User: The target is the cell envelope biogenesis protein LolA from Alphaproteobacteria.

Target sequence: MNRRHLLLAGLIGLLPAMAQAQALSGAQRTAAIASLTQSINAITRIQGRFLQTNPDGSTVGGRFWLQRPGKVRFEYDAPSPLLLISDGATVSLQDRRLRTTDRYPLRKTPLYFLLKANVSLEKDVLVSGVEKRGGMTIMAVRDKARQADGELTIIYDDTANQLREWAIADRQGRVTRVRLVEANTGAAISQSLFATPGPTRKYDPKN

Starting minibinder: MSALMELFEIFSKFEGSAEELREEFKKFIAKVDVDDNEILRELKATAKSPDDLFEKVKDAYRDYRSNVIRGFRGKYDRYQ

Modelled complex:
Amino acid sequence: MNRRHLLLAGLIGLLPAMAQAQALSGAQRTAAIASLTQSINAITRIQGRFLQTNPDGSTVGGRFWLQRPGKVRFEYDAPSPLLLISDGATVSLQDRRLRTTDRYPLRKTPLYFLLKANVSLEKDVLVSGVEKRGGMTIMAVRDKARQADGELTIIYDDTANQLREWAIADRQGRVTRVRLVEANTGAAISQSLFATPGPTRKYDPKN
Amino acid sequence: MSALMELFEIFSKFEGSAEELREEFKKFIAKVDVDDNEILRELKATAKSPDDLFEKVKDAYRDYRSNVIRGFRGKYDRYQ
Repeated sequence: MNRRHLLLAGLIGLLPAMAQAQALSGAQRTAAIASLTQSINAITRIQGRFLQTNPDGSTVGGRFWLQRPGKVRFEYDAPSPLLLISDGATVSLQDRRLRTTDRYPLRKTPLYFLLKANVSLEKDVLVSGVEKRGGMTIMAVRDKARQADGELTIIYDDTANQLREWAIADRQGRVTRVRLVEANTGAAISQSLFATPGPTRKYDPKN
Repeated sequence: MSALMELFEIFSKFEGSAEELREEFKKFIAKVDVDDNEILRELKATAKSPDDLFEKVKDAYRDYRSNVIRGFRGKYDRYQ
């Protein structure tokens, strides 16, 4: 059994149990890549709530704001101390309990390929699999330039024309999933939401 | 699950203050065989005090968490 099929089957297992996955090849695969590229590039902004599933199966939710190119804000629900912001270039992860801020280039995360300006999936990534299931396009990609590690899987709703979920798998197959719920694409987003927090300071999330 | 990964789970899911987390850490360390993980063994051997061990494990947790976000391989194997 092919390990790539196992990874896609694992991700599909969270979709409706009765839907059949259709692995694409040839012209159908090429068309799906082109169509998803166009759909991702058409995304300007989304906001709502998210549900994150960690590799150990635990979950945490919160609010999110996403604005292409490159900007996201993830506010994790209390009592989680986490705040994650990308300002377009740098991802900032603040932990208010530990009083730490960790920073990484967005370019070195798999999420970059969902958020970069003018994404070209054909040119930017190695596509390891494309499937259709229940009106969803499910596409797994890795960084062709090898600057980001891991594999990004994108779940896009072709019927609603809406990004639904992504997952990041490490090379051992441990998966973090982020599902977007209550998504709204029409509301304006204040740019101050994407400002990187200043140096870590004494902040008590309980007050 | 290794003792180190259990500690990371504690850090990730703990709902109290930083001081309460430090005390929960000390209780965990007192109750388990921390020598079953190469990284934890190294941290214990180099730590100058229980508080120093806590800070070293905290920094390892930050590194683990960063690698999960970046999809970075390598260090996941060592944390297991």

All structures and effects on binding here are computed, not measured.

What happens on changing binder Asp77 to Leu?

Reply: The substitution is predicted to impair binding. Asp77, in the binder's fifth helix, only grazes target Gln172 and Arg174, yet with leucine the binder has no reliable placement. An acidic side chain probably suits these polar and basic neighbors better than a hydrophobic one. The starting design stays.

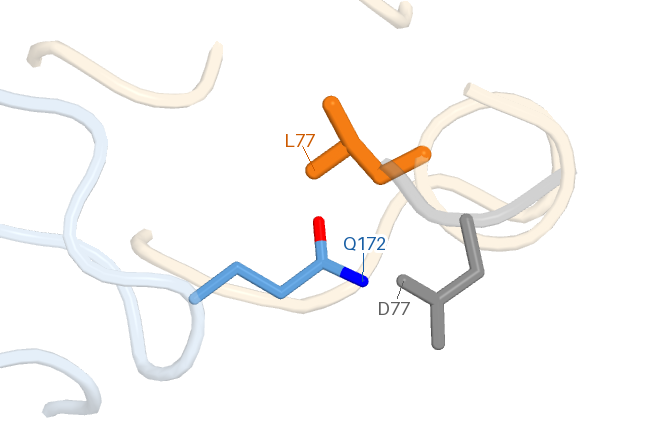
Binder Asp77 to Leu near target Gln172, with the old side chain gray, the new one orange and target residues blue. Throughout, dashed lines are the polar contacts of just the one model drawn; the text goes by what most predictions agree on, which may be fewer bonds.

User: What about Arg65 to Ala?

Reply: That brings a large predicted loss. From helix 4, Arg65 rests against target Leu93 and Asp95 and forms salt bridges with Asp95 and Asp102. Alanine has neither the reach nor the charge for this, which likely explains why the variant finds no definite position on the target. Arg65 is kept.

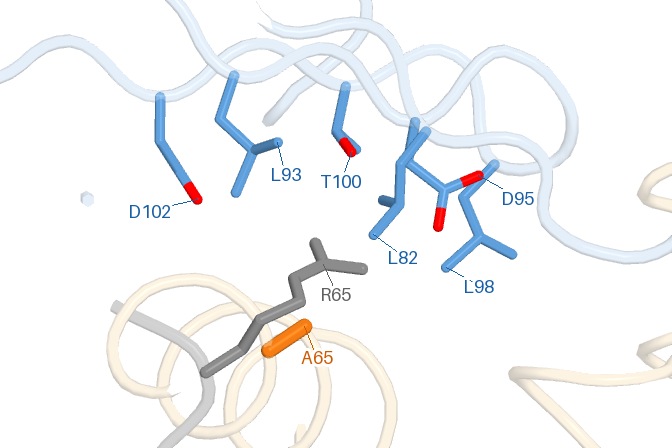
Binder Arg65 to Ala, with target Leu93, Asp95 and Asp102.

User: And Ser17 to Tyr?

Reply: It is predicted to be very harmful. Ser17 lies in a binder loop with no consistent target contact, but the tyrosine variant cannot be docked with confidence. Lost contacts do not explain this; perhaps the loop has no room for a large ring. The starting design remains the best design so far.

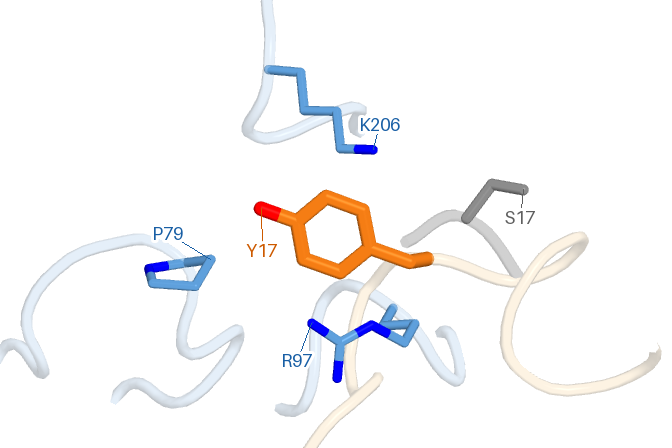
Binder Ser17 to Tyr, with target Pro79, Arg97 and Lys206.

User: How does Gly71 to Arg fare?

Reply: A large loss is predicted, so glycine stays. This loop residue makes a backbone-to-backbone hydrogen bond with target Gly150, whereas the arginine variant yields no convincing complex. Arginine has the same backbone groups, so the trouble may be its bulk or a loop shape that only glycine adopts easily.

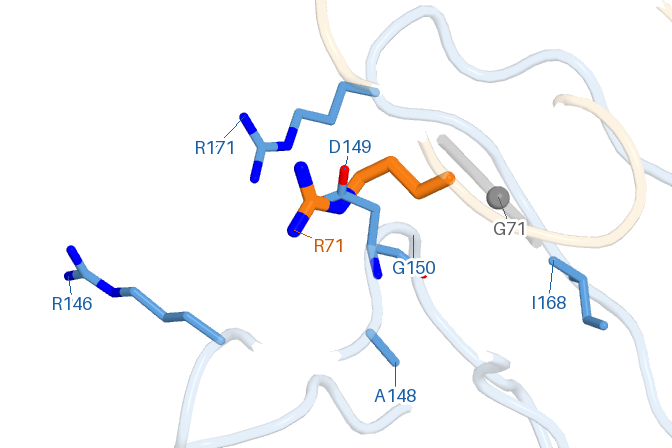
Binder Gly71 to Arg, with target Asp149, Gly150 and Arg171.

User: What does Tyr76 to Trp do?

Reply: It is predicted to impair binding and is not kept. Tyr76, in helix 5, has no lasting contact with the target, and with tryptophan the binder's placement becomes uncertain. The larger ring may be hard to accommodate, although the contacts give no clear cause.

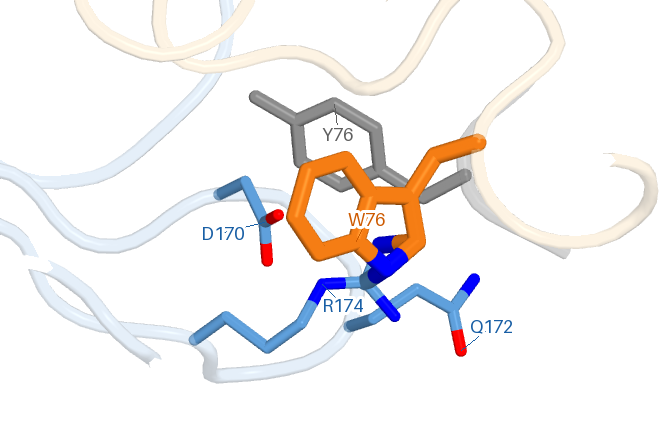
Binder Tyr76 to Trp, with target Asp170, Gln172 and Arg174.

User: What about Tyr61 to Ile?

Reply: The predicted loss is large. Tyr61, in helix 4, lies against target Leu98, and no dependable arrangement emerges with isoleucine. Though hydrophobic, isoleucine is shorter and branched, so it probably cannot cover that leucine as the ring does. The starting design still stands.

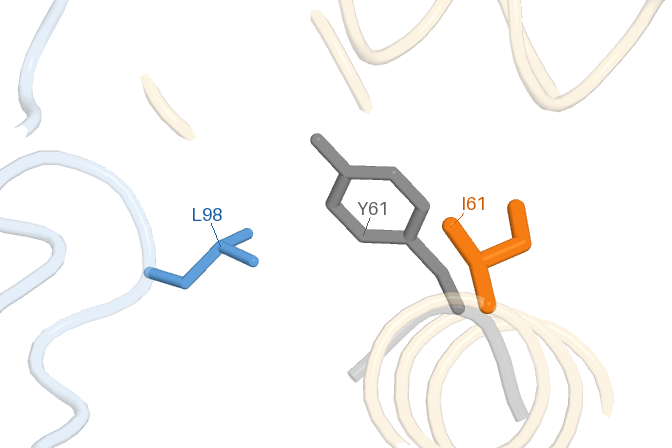
Binder Tyr61 to Ile, with target Leu98.

User: And Phe72 to Pro?

Reply: This is predicted to improve binding. Proline sits against target Asp149, as phenylalanine does from the same loop position. Elsewhere, binder Ile69 gains contact with target Leu93, and binder Gln80 with target Arg174. The hydrogen bond from binder Gly71 to target Gly150 goes, but so does a close approach of like charges between binder Arg73 and target Arg171.

Proline restricts the backbone, so it may hold the loop in a shape that suits its neighbors. This variant becomes the best design so far.

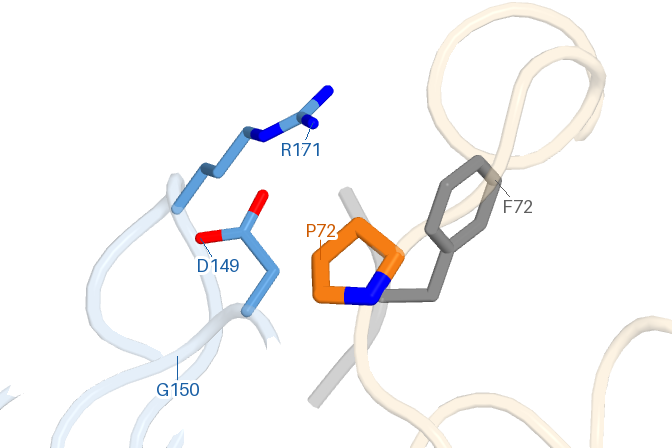
Binder Phe72 to Pro, with target Asp149, Gly150 and Arg171.

User: With Pro72 in place, what does Gly16 to Trp do?

Reply: It gives a predicted gain. Gly16, in a binder loop, only brushes target Arg97 and Tyr203, while Trp16 makes a backbone hydrogen bond to Arg97. Binder Lys13 gains such a bond too, and binder Phe14 trades its own for contact with target Pro79 and Ser80. Binder Glu15 leaves target Pro79, and binder Asp77 loses a hydrogen bond to target Gln172.

Since the new bond uses the backbone, the benefit may come from a rearranged loop more than from the ring itself. Trp16 is carried forward with Pro72.

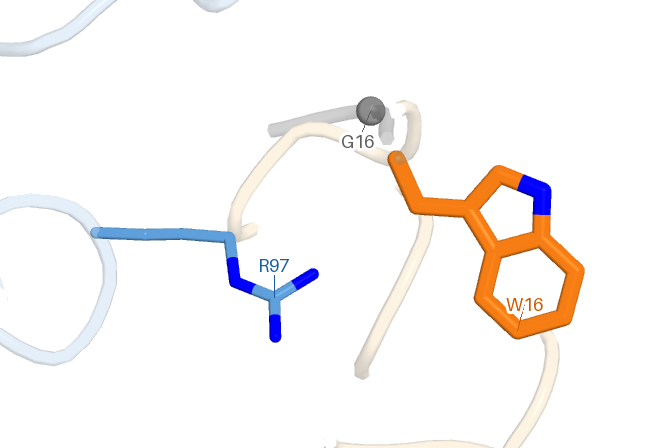
Binder Gly16 to Trp, with target Arg97.

User: How about Phe14 to Trp?

Reply: That is predicted to be harmful. In the best design so far, this loop residue nestles against target Pro79, Ser80, Pro81 and Leu82. Tryptophan reaches target Val60 but gives up Pro79, and binder Tyr64 loses its hydrogen bond to target Arg174. The bigger ring seems to fit this largely nonpolar patch less well, so Phe14 stays.

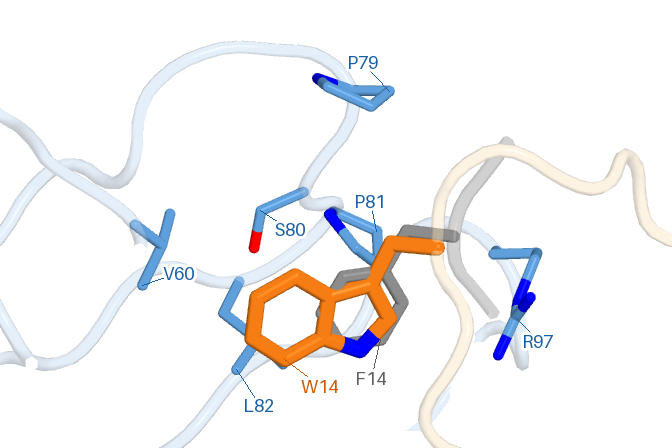
Binder Phe14 to Trp, with target Val60, Pro79, Ser80, Pro81 and Leu82.

User: What happens with Tyr61 to Leu?

Reply: It is predicted to impair binding severely. Tyrosine leans on target Leu98, while leucine, like isoleucine, leaves the complex poorly defined. Together these variants suggest that hydrophobicity alone is insufficient here and that tyrosine's length or flat ring matters. Tyr61 is retained.

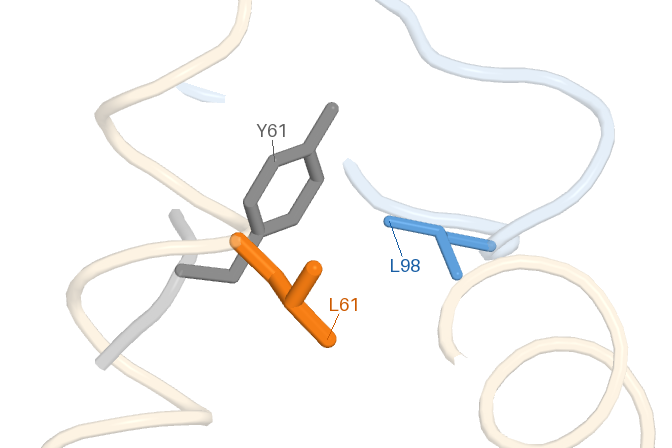
Binder Tyr61 to Leu, with target Leu98.

User: And Pro72 to Tyr?

Reply: The result is a predicted loss. In the best design so far, Pro72 touches target Asp149 and Asp170. Tyrosine keeps no regular contact, and binder Arg73 loses a hydrogen bond to the backbone of target Gln147. Both aromatic residues trail proline, which supports the idea that loop shape counts for more than side-chain size here. Pro72 stays.

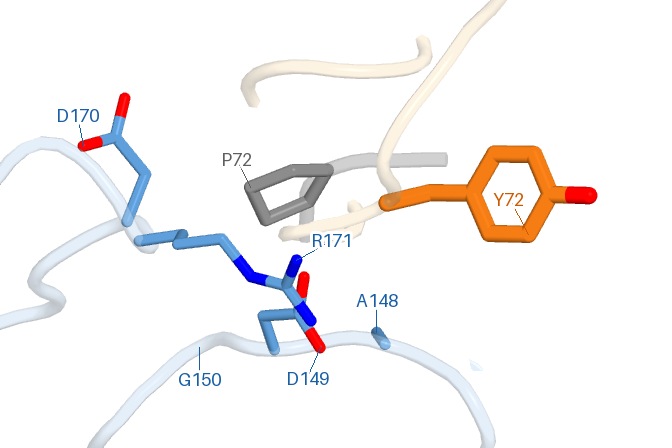
Binder Pro72 to Tyr, with target Asp149, Gly150 and Asp170.

User: What about Tyr64 to Glu?

Reply: It is predicted to impair binding. In helix 4, the hydrogen bond from Tyr64 to target Arg174 becomes a salt bridge, but the binder shifts. Its Ile69 loses target Leu93, its Pro72 loses target Asp170, and its Arg73 no longer bonds to target Gln147. The new charge pair apparently does not repay those losses, so tyrosine is kept.

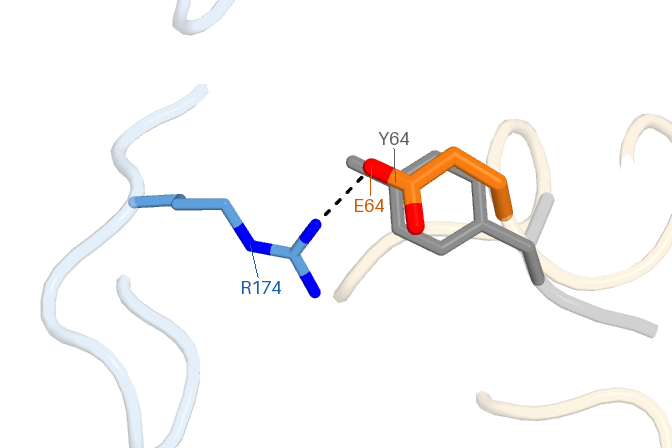
Binder Tyr64 to Glu, with target Arg174.

User: How does Lys31 to Asn compare?

Reply: This one is predicted to be harmless, with no clear benefit. Neither residue engages the target from this spot in helix 2, which probably explains the tolerance. Binder Glu15 regains contact with target Pro79, to little effect. The best design so far is unchanged.

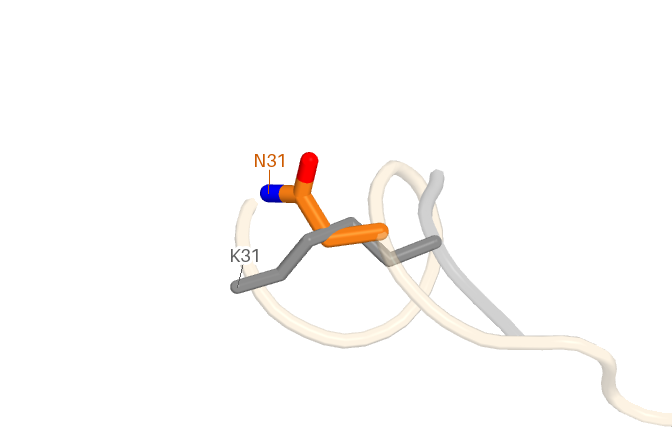
Binder Lys31 to Asn, with no target residue near enough to draw.

User: And Tyr76 to Phe?

Reply: Predicted binding is essentially unchanged. Tyrosine has no persistent contact, and phenylalanine only skims target Asp170 and Gln172. The hydroxyl thus seems dispensable, although the tryptophan variant suggests a limit on ring size. The substitution is not carried forward.

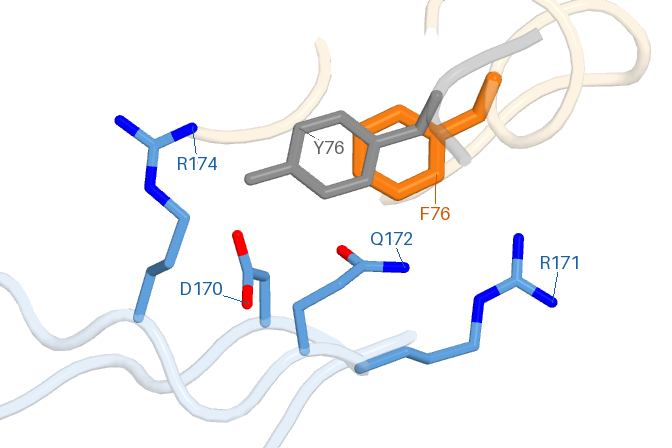
Binder Tyr76 to Phe, with target Asp170, Arg171, Gln172 and Arg174.

User: What does Ser17 to Tyr do now that Trp16 is beside it?

Reply: Again, a large loss is predicted. Ser17 now lightly touches target Arg97, and tyrosine still leaves the binder without a settled position. That faint contact hardly explains the effect, but the same result in both settings suggests that the loop needs a small residue here. Serine stays.

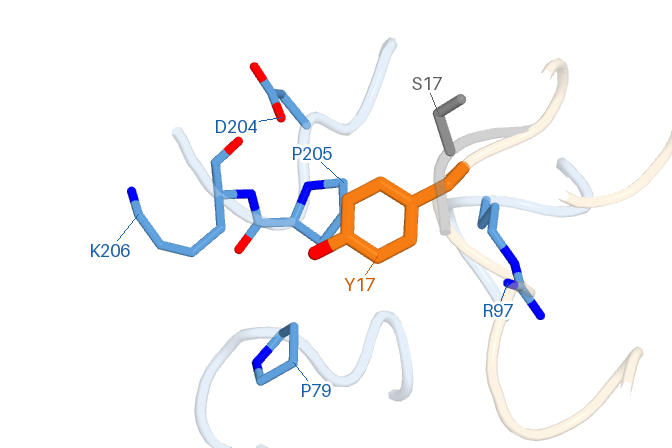
Binder Ser17 to Tyr, with target Pro79, Arg97, Asp204, Pro205 and Lys206.

User: What about Arg62 to Gln?

Reply: It is predicted to be very harmful. Arg62, in helix 4, lies against target Thr100 and forms a salt bridge with target Asp102. With glutamine, no trustworthy complex is modelled, plausibly because the shorter, neutral side chain cannot replace that pairing. Arg62 is kept.

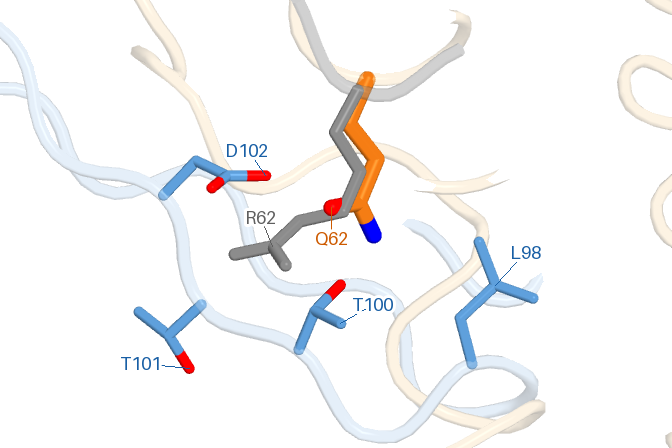
Binder Arg62 to Gln, with target Thr100 and Asp102.

User: And Arg70 to Leu?

Reply: That is predicted to improve binding greatly. Arg70, in helix 4, contacts target Tyr104, while leucine keeps that contact and adds target Leu84 and Val91. These strand residues form a hydrophobic patch, which likely suits a compact nonpolar side chain better than a charged one.

Nearby, binder Ser66 gains a hydrogen bond to target Tyr104, and binder Val68 meets target Pro55. Binder Arg65 exchanges target Leu93 for Leu82 and loses its salt bridge to Asp102, while binder Tyr64 loses its bond to target Arg174. Leu70 is carried forward.

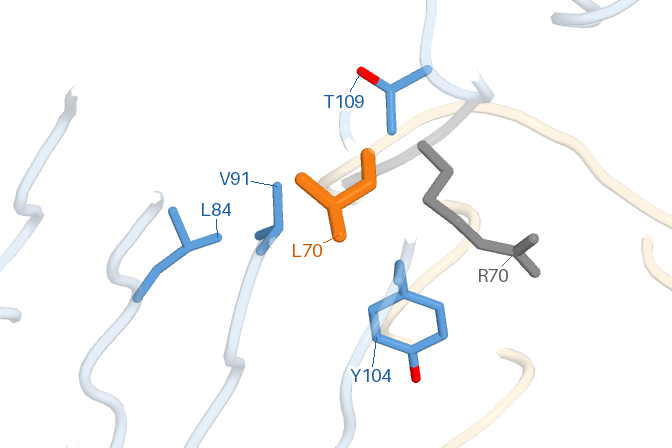
Binder Arg70 to Leu, with target Leu84, Val91, Tyr104 and Thr109.

User: Where does that leave the design?

Reply: The best design overall combines Gly16 to Trp, Arg70 to Leu and Phe72 to Pro. It has a confidently modelled interface and a large predicted gain over the start.

Final sequence: MSALMELFEIFSKFEWSAEELREEFKKFIAKVDVDDNEILRELKATAKSPDDLFEKVKDAYRDYRSNVILGPRGKYDRYQ

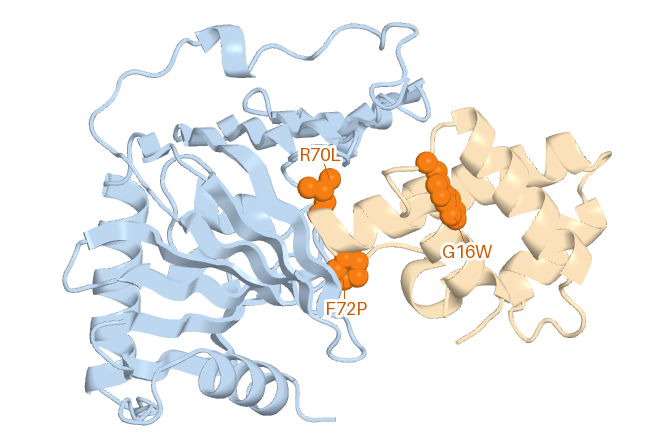
The whole final complex, with the target pale blue, the binder pale orange and the side chains that differ from the start as orange spheres.

User: What does this target want from a binder?

Reply: The predictions favor a helix 4 that matches both the charged and the nonpolar parts of the target's surface. Binder Arg62 and Arg65 supply long, positive side chains for target Asp102 and Asp95, respectively. Binder Tyr61 lays a ring against target Leu98, and binder Leu70 covers target Leu84, Val91 and Tyr104.

In the binder's loops, they favor Phe14 against target Pro79 through Pro81, Trp16 in a stretch whose backbone bonds to target Arg97, and Gly71 followed by a rigid Pro72 beside target Asp149 and Asp170.

They argue against shortening and neutralizing binder Arg62 or Arg65, replacing Tyr61 with an aliphatic residue, or placing glutamate at binder position 64 or leucine at 77. They also disfavor aromatic residues at binder position 72, tryptophan at 14 or 76, and bulky replacements for Ser17 or Gly71.